# Side-chain chemistry of a minibinder against a GNAT family N-acetyltransferase

The site on this GNAT family N-acetyltransferase, from the Terrabacteria group, mixes tyrosine, proline and methionine surfaces with charged side chains and exposed backbone. A binder has to cover the nonpolar parts while leaving the polar groups either paired or open to water. All structures and binding effects described here are inferred by computation rather than measured.

Target sequence: MTGEGVVRADEVPEPVERSAARMRDQWPGFVLRGEVPARYRERAVRYFGEFALVVVDGGEAVADGRGVPLRWDGRPERLPAGYDGALAASVEGRERGEKADTLCVMSATVRGDRAGRGLAGVLLTALRERAAAAGLARVIVPVRPPTKAYSPRTDMAEFAERRRPDGLHPDPWIRTHQRLGAVVLGPALRSMVVTADVEHWERWTGMTFPVSGEYEVPGALDPVMIDRERDLGRYAETNVWMRHS

Starting minibinder: MVKRFIYGDYLVEVKEYPNGDKPIYYVYVYARIGEDEFEPLEHLARIESLDEDEVNKALLKVIELHES

In silico complex, binder last:
């Protein structure tokens, strides 16, 4: 491995940053098209560069992770509303001058051809170290478990409690967090909410939605609700809150 | 679900999704973890038809990603 290691995303050469940017969009295309990311994502990128890290190997980004600082007192019932809630709380809190005490990891991505090298552990450990250095006592993650998409109608509270005989979760991404010491706190309801007209949904999914109703969409963790009469589609994804520290 | 079969240590399900007059399909793959127990893999693959060669090609691609 070259000696490049873990660096801030805003401190890498432009070719490396382009490599990292292409890697960050591994989620289904519609997941980040909601109103909350549209309103806050650019500001979060501008404000929280100290928590945006890239693992560089051979002049290329091989892993990328981002967190946002926010206030949370450690009580599960006071967790933000998942991804969208954390994003909004971090930006609003920063603009109000609120002192953060918690890092919420918003994304952690490993390049597919680099899986199995412990890069997720390197990345998440680095984020926890940056949180500690910044005086953030807690680290939480609204985990998006990719295998939930196999059964989008399954209740996330039930899904999150599943265990293999070894005590780890059947979902490999939840398991990765568990192996790093994180514990499941519970479902993060309406973690990512996307509302748009049906034409946008058809474009984003490559599907047609000829009648009103619930539709299972590839890669979605919950059904998409289509209302043809109002020309609206709504997706409200539930994630899994996990805590590292 | 429009197709379901076993391929070695994998359970494969193909699901159909509406797209006007040309439905789209996704291949869902589960890995064996016990005699009659399977768990889902992380990657999905889109296919344009239920042709056996196209399904098998997509399945092998998902397996390759899982095992790499």
């Amino acid at each position: 491995m070259t000696g490049e290691g873990v660096v801030r995303a805003d401190e890498v050469p432009e070719p490396v940053e382009r490599s990292a940017a292409r890697m960050r969009d591994q989620w289904p295309g519609f997941v980040l098209r909601g109103e909350v990311p549209a309103r806050y994502r650019e500001r979060a990128v501008r404000y929280f560069g100290e928590f945006a890290l890239v693992v560089v190997d051979g002049g290329e980004a091989v892993a990328d992770g981002r967190g946002v600082p926010l206030r949370w007192d450690g009580r599960p019932e006071r967790l933000p509303a998942g991804y969208d809630g954390a994003l909004a709380a971090s930006v609003e809190g920063r603009e109000r001058g609120e002192k953060a005490d918690t890092l919420c990891v918003m994304s952690a991505t490993v390049r597919g051809d680099r899986a199995g090298r412990g890069l997720a552990g390197v990345l998440l450990t680095a984020l926890r170290e940056r949180a500690a250095a910044a005086g953030l006592a807690r680290v939480i993650v609204p985990v998006r478990p990719p295998t939930k998409a196999y059964s989008p109608r399954t209740d996330m509270a039930e899904f999150a409690e599943r265990r293999r005989p070894d005590g780890l979760h059947p979902d490999p991404w939840i398991r990765t967090h568990q192996r790093l010491g994180a514990v499941v706190l519970g479902p993060a309801l309406r973690s990512m909410v996307v509302t748009a007209d049906v034409e946008h949904w058809e474009r984003w999914t490559g599907m047609t939605f000829p009648v009103s109703g619930e539709y299972e969409v590839p890669g979605a963790l919950d059904p998409v609700m289509i209302d043809r009469e109002r020309d609206l589609g709504r997706y409200a994804e539930t994630n899994v809150w996990m805590r590292h520290s | 679900m429009v197709k379901r079969f076993i391929y070695g240590d994998y359970l494969v399900e193909v699901k159909e999704y509406p797209n006007g007059d040309k439905p789209i399909y996704y291949v869902y793959v589960y890995a064996r973890i016990g005699e009659d127990e399977f768990e889902p893999l992380e990657h999905l693959a889109r296919i344009e038809s239920l042709d056996e060669d196209e399904v098998n090609k997509a399945l092998l691609k998902v397996i390759e990603l899982h095992e790499s």

The binder has 68 residues, so every residue numbered above 68 belongs to the target. Its strands and loops meet a helical patch around target Y150 and a mostly looped stretch from target M207 to P218.

## The loops around target M207 and P218

The first step, Y26->R, replaces a tyrosine in binder strand 3 that rests against target P218. The prediction flags a possible loss of affinity, and the start is retained. The variant cannot be placed reliably, but a flexible, charged arginine is probably a poorer partner for proline than a flat aromatic ring.

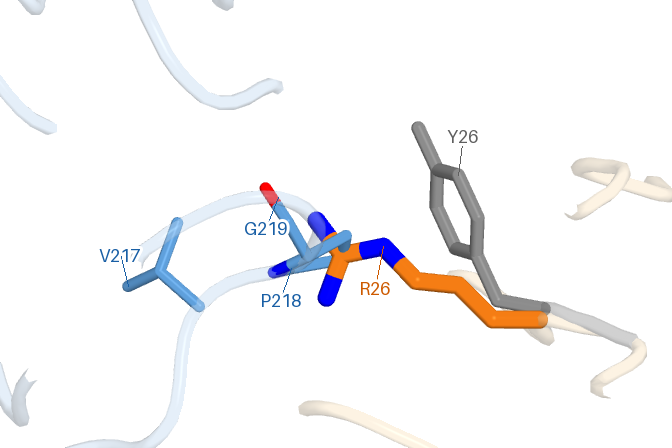
Y26->R is overlaid on the earlier design's pose near target V217, P218 and G219, with the old side chain in gray, the new one in orange and target residues in blue. Each close-up shows one of several predicted models, with close polar atoms joined by dashes; the text counts only contacts that most of the models share.

Y17->H changes a strand 2 tyrosine that lies across target M207, E216, V217 and P218. Against the target, the variant is predicted to perform far worse than the best design so far. Its contacts are uncertain; histidine, smaller and more polar, may cover too little of this broad surface.

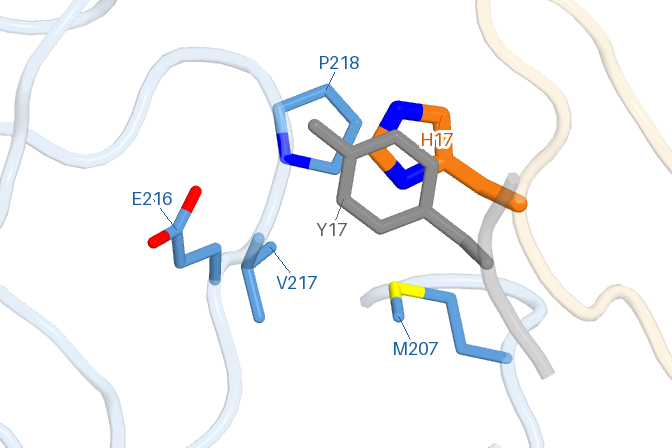
Y17->H is shown with target M207, E216, V217 and P218.

## Binder prolines and the surroundings of target Y150

P40->H alters a proline in binder strand 4 that sits against target T147 and Y150. The mutation is a large loss for computed binding. No dependable pose emerges, though a plausible reading is that the compact proline fits a space that a polar imidazole does not.

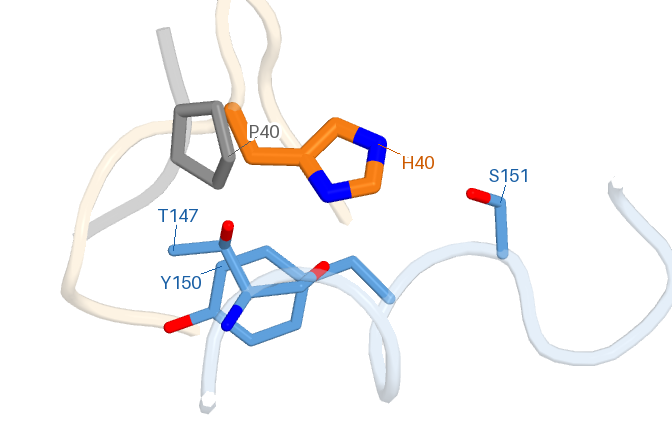
P40->H is shown with target T147, Y150 and S151.

P18->N/E42->Y changes two binder loop residues. P18 touches target M207 and Y215 and shares a backbone-to-backbone hydrogen bond with T208, while E42 touches target P146. With both mutations installed, the design is expected to be an inferior binder. Its placement is unresolved. Losing proline's rigidity could loosen the loop, but the cost cannot be assigned to either mutation alone.

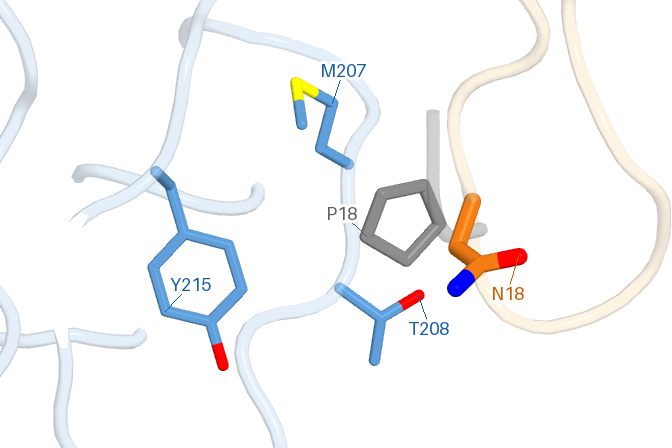
P18->N is shown with target M207, T208 and Y215.

P40->Q returns to the proline beside target T147 and Y150, this time with a neutral amide. Predicted binding after the mutation is weaker. The geometry is uncertain, but glutamine presumably lacks the tight nonpolar fit of proline, while its flexibility may make it less disruptive than histidine.

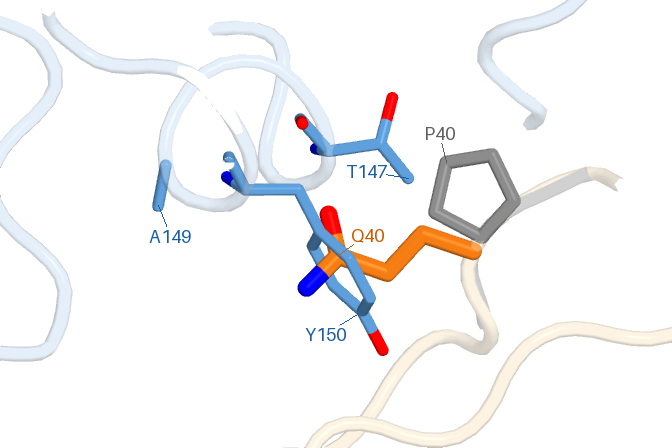
P40->Q is overlaid on the earlier design's pose near target T147, A149 and Y150.

P18->L changes only the loop proline that meets target M207, T208 and Y215. Benchmarked against the best design so far, the variant ranks far lower for modelled binding. Its contacts cannot be specified. Because leucine is also nonpolar, the result suggests that proline's shape or its restraint of the backbone matters more than hydrophobicity alone.

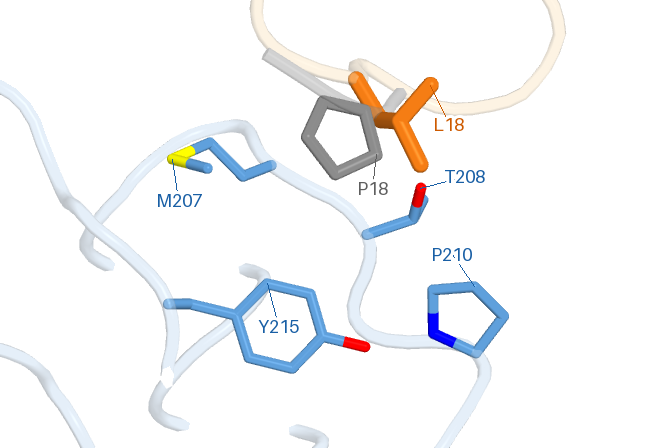
P18->L is shown with target M207, T208, P210 and Y215.

L44->F enlarges a binder loop leucine that leans on target Y150. The computation flags a possible large loss of affinity, so the start is still the best design so far. No trustworthy pose is available, but a rigid phenyl ring may crowd a tyrosine already flanked by binder Y28, Y30 and P40.

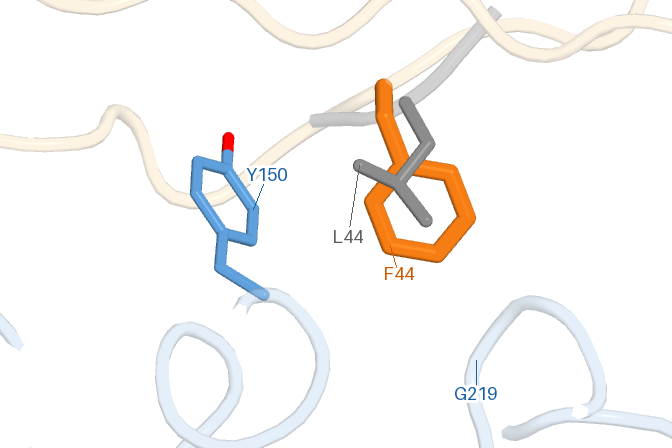
L44->F is shown with target Y150 and G219.

## Between target Y150 and the loops

K15->R replaces a strand 2 lysine that only grazes target Y150 and E216. The variant is predicted to perform far better against the target and becomes the best design so far. R15 forms a hydrogen bond to the backbone of target Y150. Since the charge is unchanged, the gain likely comes from the reach and hydrogen-bonding geometry of the guanidinium group.

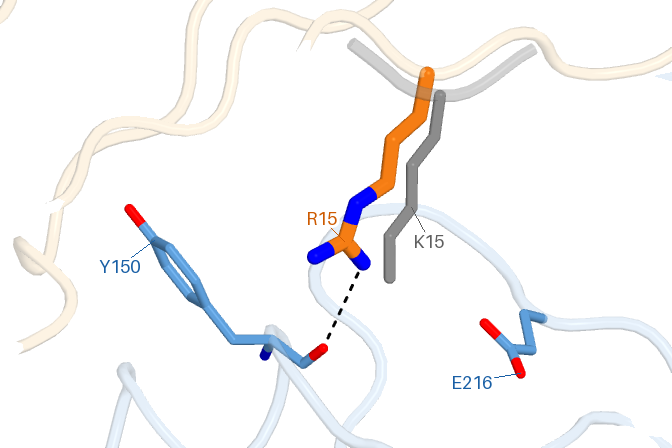
K15->R is shown with target Y150 and E216.

P18->S/I24->K is made with R15 in place. Here binder P18 contacts target M207 and bonds to the T208 backbone, and I24, in strand 3, brushes target T205, G206 and M207. The pair is a large loss for predicted binding. The complex is poorly defined. Serine may relax the loop and lysine may bring charge against a nonpolar surface, but this step does not separate the two effects.

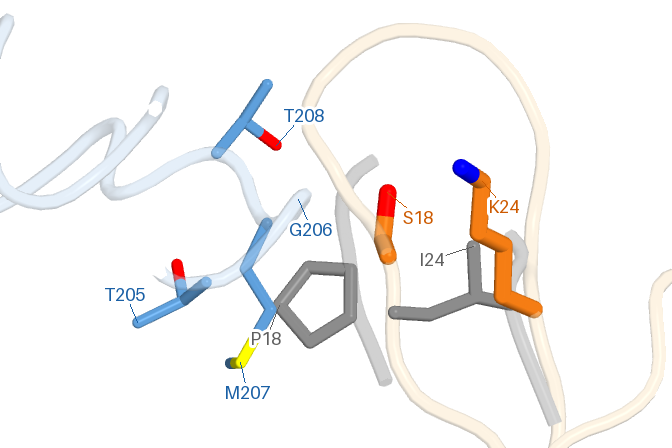
P18->S/I24->K is overlaid on the earlier design's pose near target T205, G206, M207 and T208.

## The helical patch from target P146 to Y150

L41->V shortens a binder loop residue whose backbone hydrogen-bonds to target Y150. With valine installed, the design is expected to be a superior binder, and the mutation is carried forward. The hydrogen bond persists, while binder E39 trades a salt bridge with target R175 for one with R164. The beta-branched valine may adjust the local backbone, although the contacts do not clearly explain the gain.

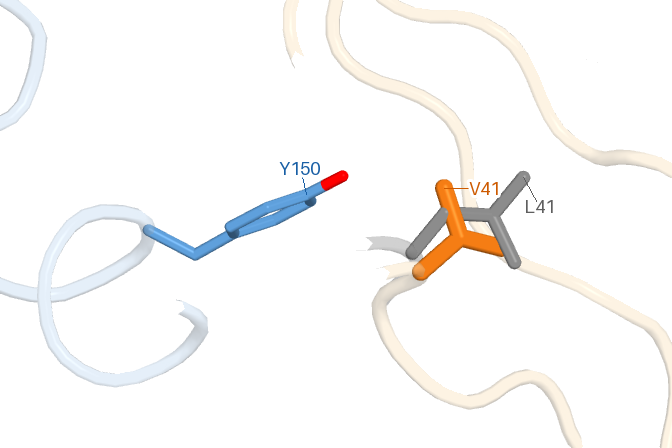
L41->V is shown with target Y150.

Y30->L/K57->S replaces a strand 3 tyrosine lying against target Y150 and a binder helix lysine that has no lasting contact with the target. Modelled binding after this step is weaker, and neither mutation is kept. L30 still touches Y150, and S57 makes no stable contact. Leucine may be a poor substitute for ring-to-ring packing, but an effect of serine on the helix cannot be excluded.

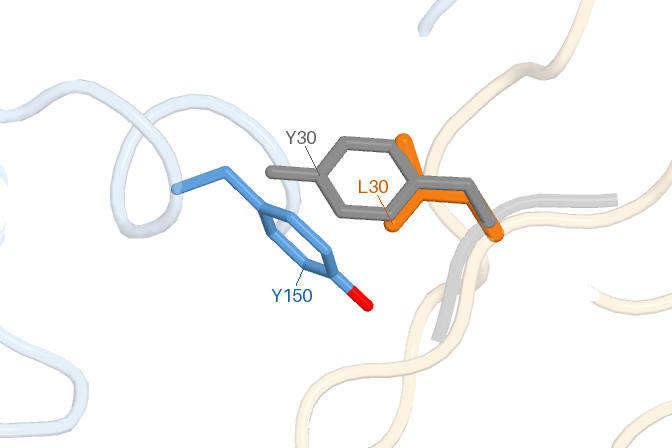
Y30->L is shown with target Y150.

E42->M/I47->A changes the loop glutamate next to target P146 and a loop isoleucine that does not consistently reach the target. Compared with the best design so far, the variant ranks higher for predicted binding, and both mutations are kept. M42 touches target P172 as well as P146, while A47 remains unengaged. Elsewhere, binder Y17 regains contact with target V217, P18 with Y215, and E39 its salt bridge with R175. Methionine plausibly suits the nonpolar prolines better than a carboxylate does, though its contribution is not isolated from that of A47.

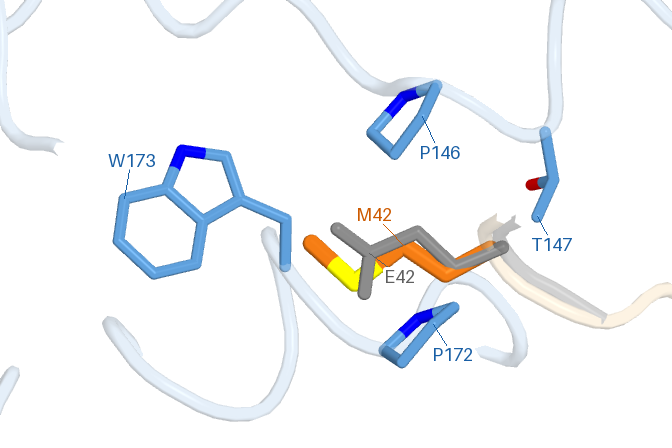
E42->M is shown with target P146, T147, P172 and W173.

## Binder strands facing target P218 and Y150

Y26->F removes the hydroxyl from the binder ring that covers target P218. The prediction flags this as possibly neutral for affinity, and the best design so far keeps its tyrosine. F26 maintains the P218 contact, although binder E39 loses its salt bridge with target R164. Taken with Y26->R, this suggests that the ring matters and the hydroxyl is dispensable.

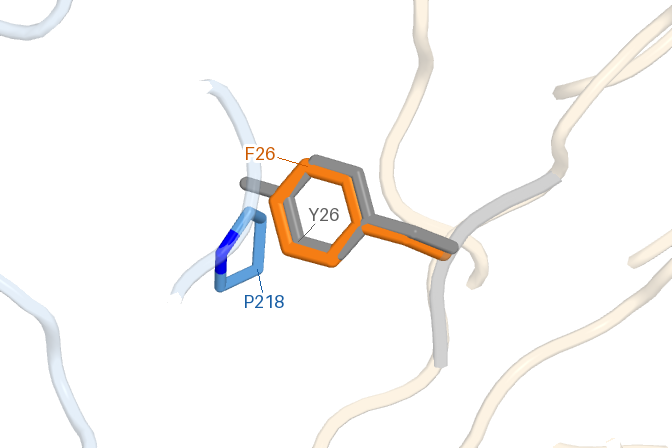
Y26->F is shown with target P218.

P40->R puts a long, charged side chain in place of the proline that adjoins target T147 and Y150. Against the target, the variant is computed to perform far worse than the best design so far. It has no well-defined pose. Histidine, glutamine and arginine are all larger and more polar than proline and all lack its backbone constraint, so any of these differences may contribute.

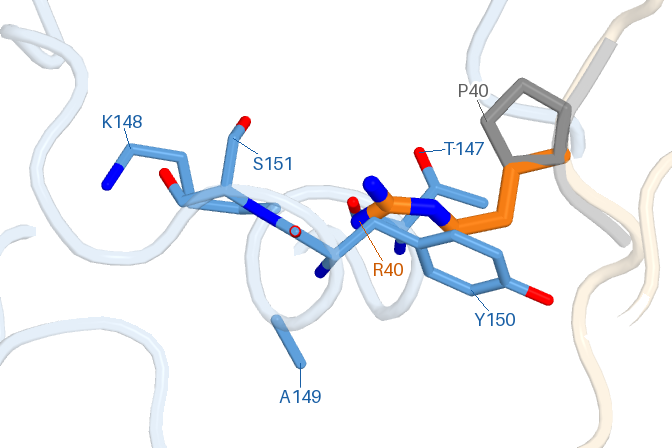
P40->R is overlaid on the earlier design's pose near target T147, K148, A149, Y150 and S151.

Y28->M exchanges a strand 3 tyrosine in contact with target Y150 for a flexible thioether. The mutation is a large loss for predicted binding and is not kept. M28 still reaches Y150, but binder Y17 and P18 lose contact with target M207, and P18 loses its backbone bond to T208. Binder R15 gains a salt bridge with target E216, and binder N19 now touches M207 and hydrogen-bonds to the T208 backbone. These additions apparently do not compensate, which suggests that the Y28 ring helps seat the binder across both patches.

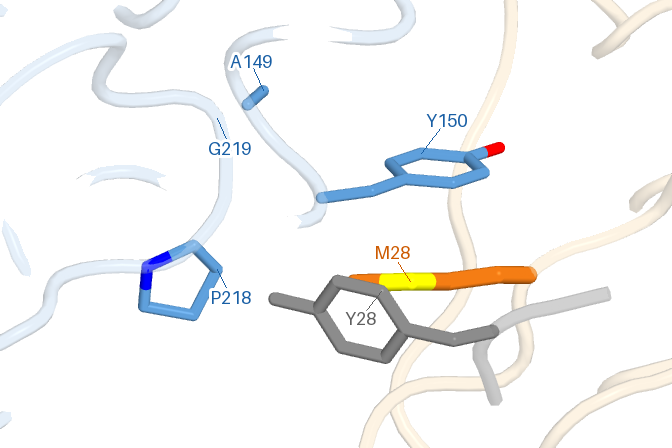
Y28->M is shown with target A149, Y150, P218 and G219.

## The whole interface

The best design overall carries K15->R/L41->V/E42->M/I47->A. Its predicted binding is far better than that of the start, and its interface is modelled with confidence.

Final sequence: MVKRFIYGDYLVEVREYPNGDKPIYYVYVYARIGEDEFEPVMHLARAESLDEDEVNKALLKVIELHES

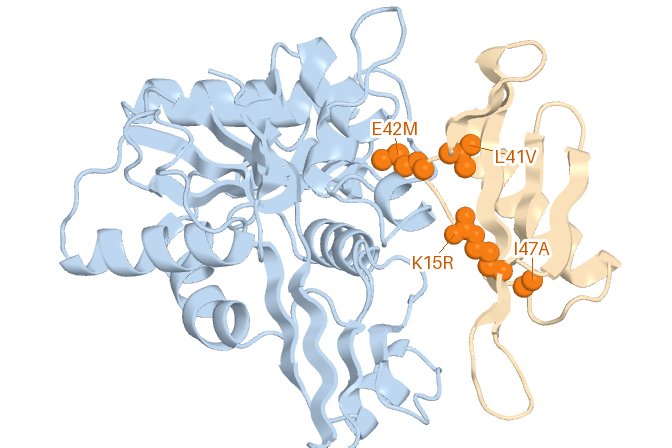
The final complex is shown with the target in pale blue, the binder in pale orange and the side chains that differ from the start as orange spheres.

The predictions favor a binder that surrounds target Y150. Binder Y28, Y30, P40 and L44 supply the packing, the backbones of V29 and V41 supply hydrogen bonds, and arginine at position 15 reaches the target's backbone. Valine is preferred to leucine at 41. Nearby, E39 pairs with target R164 and R175, and methionine at 42, favored in combination with alanine at 47, covers target P146 and P172.

Along the target loops, the predictions favor tyrosine at binder position 17, proline at 18 and either tyrosine or phenylalanine at 26. They disfavor histidine at 17, leucine at 18 and arginine at 26. Around target Y150, they argue against larger polar residues at binder position 40, phenylalanine at 44, and giving up the aromatic ring at 28 or, less certainly, at 30.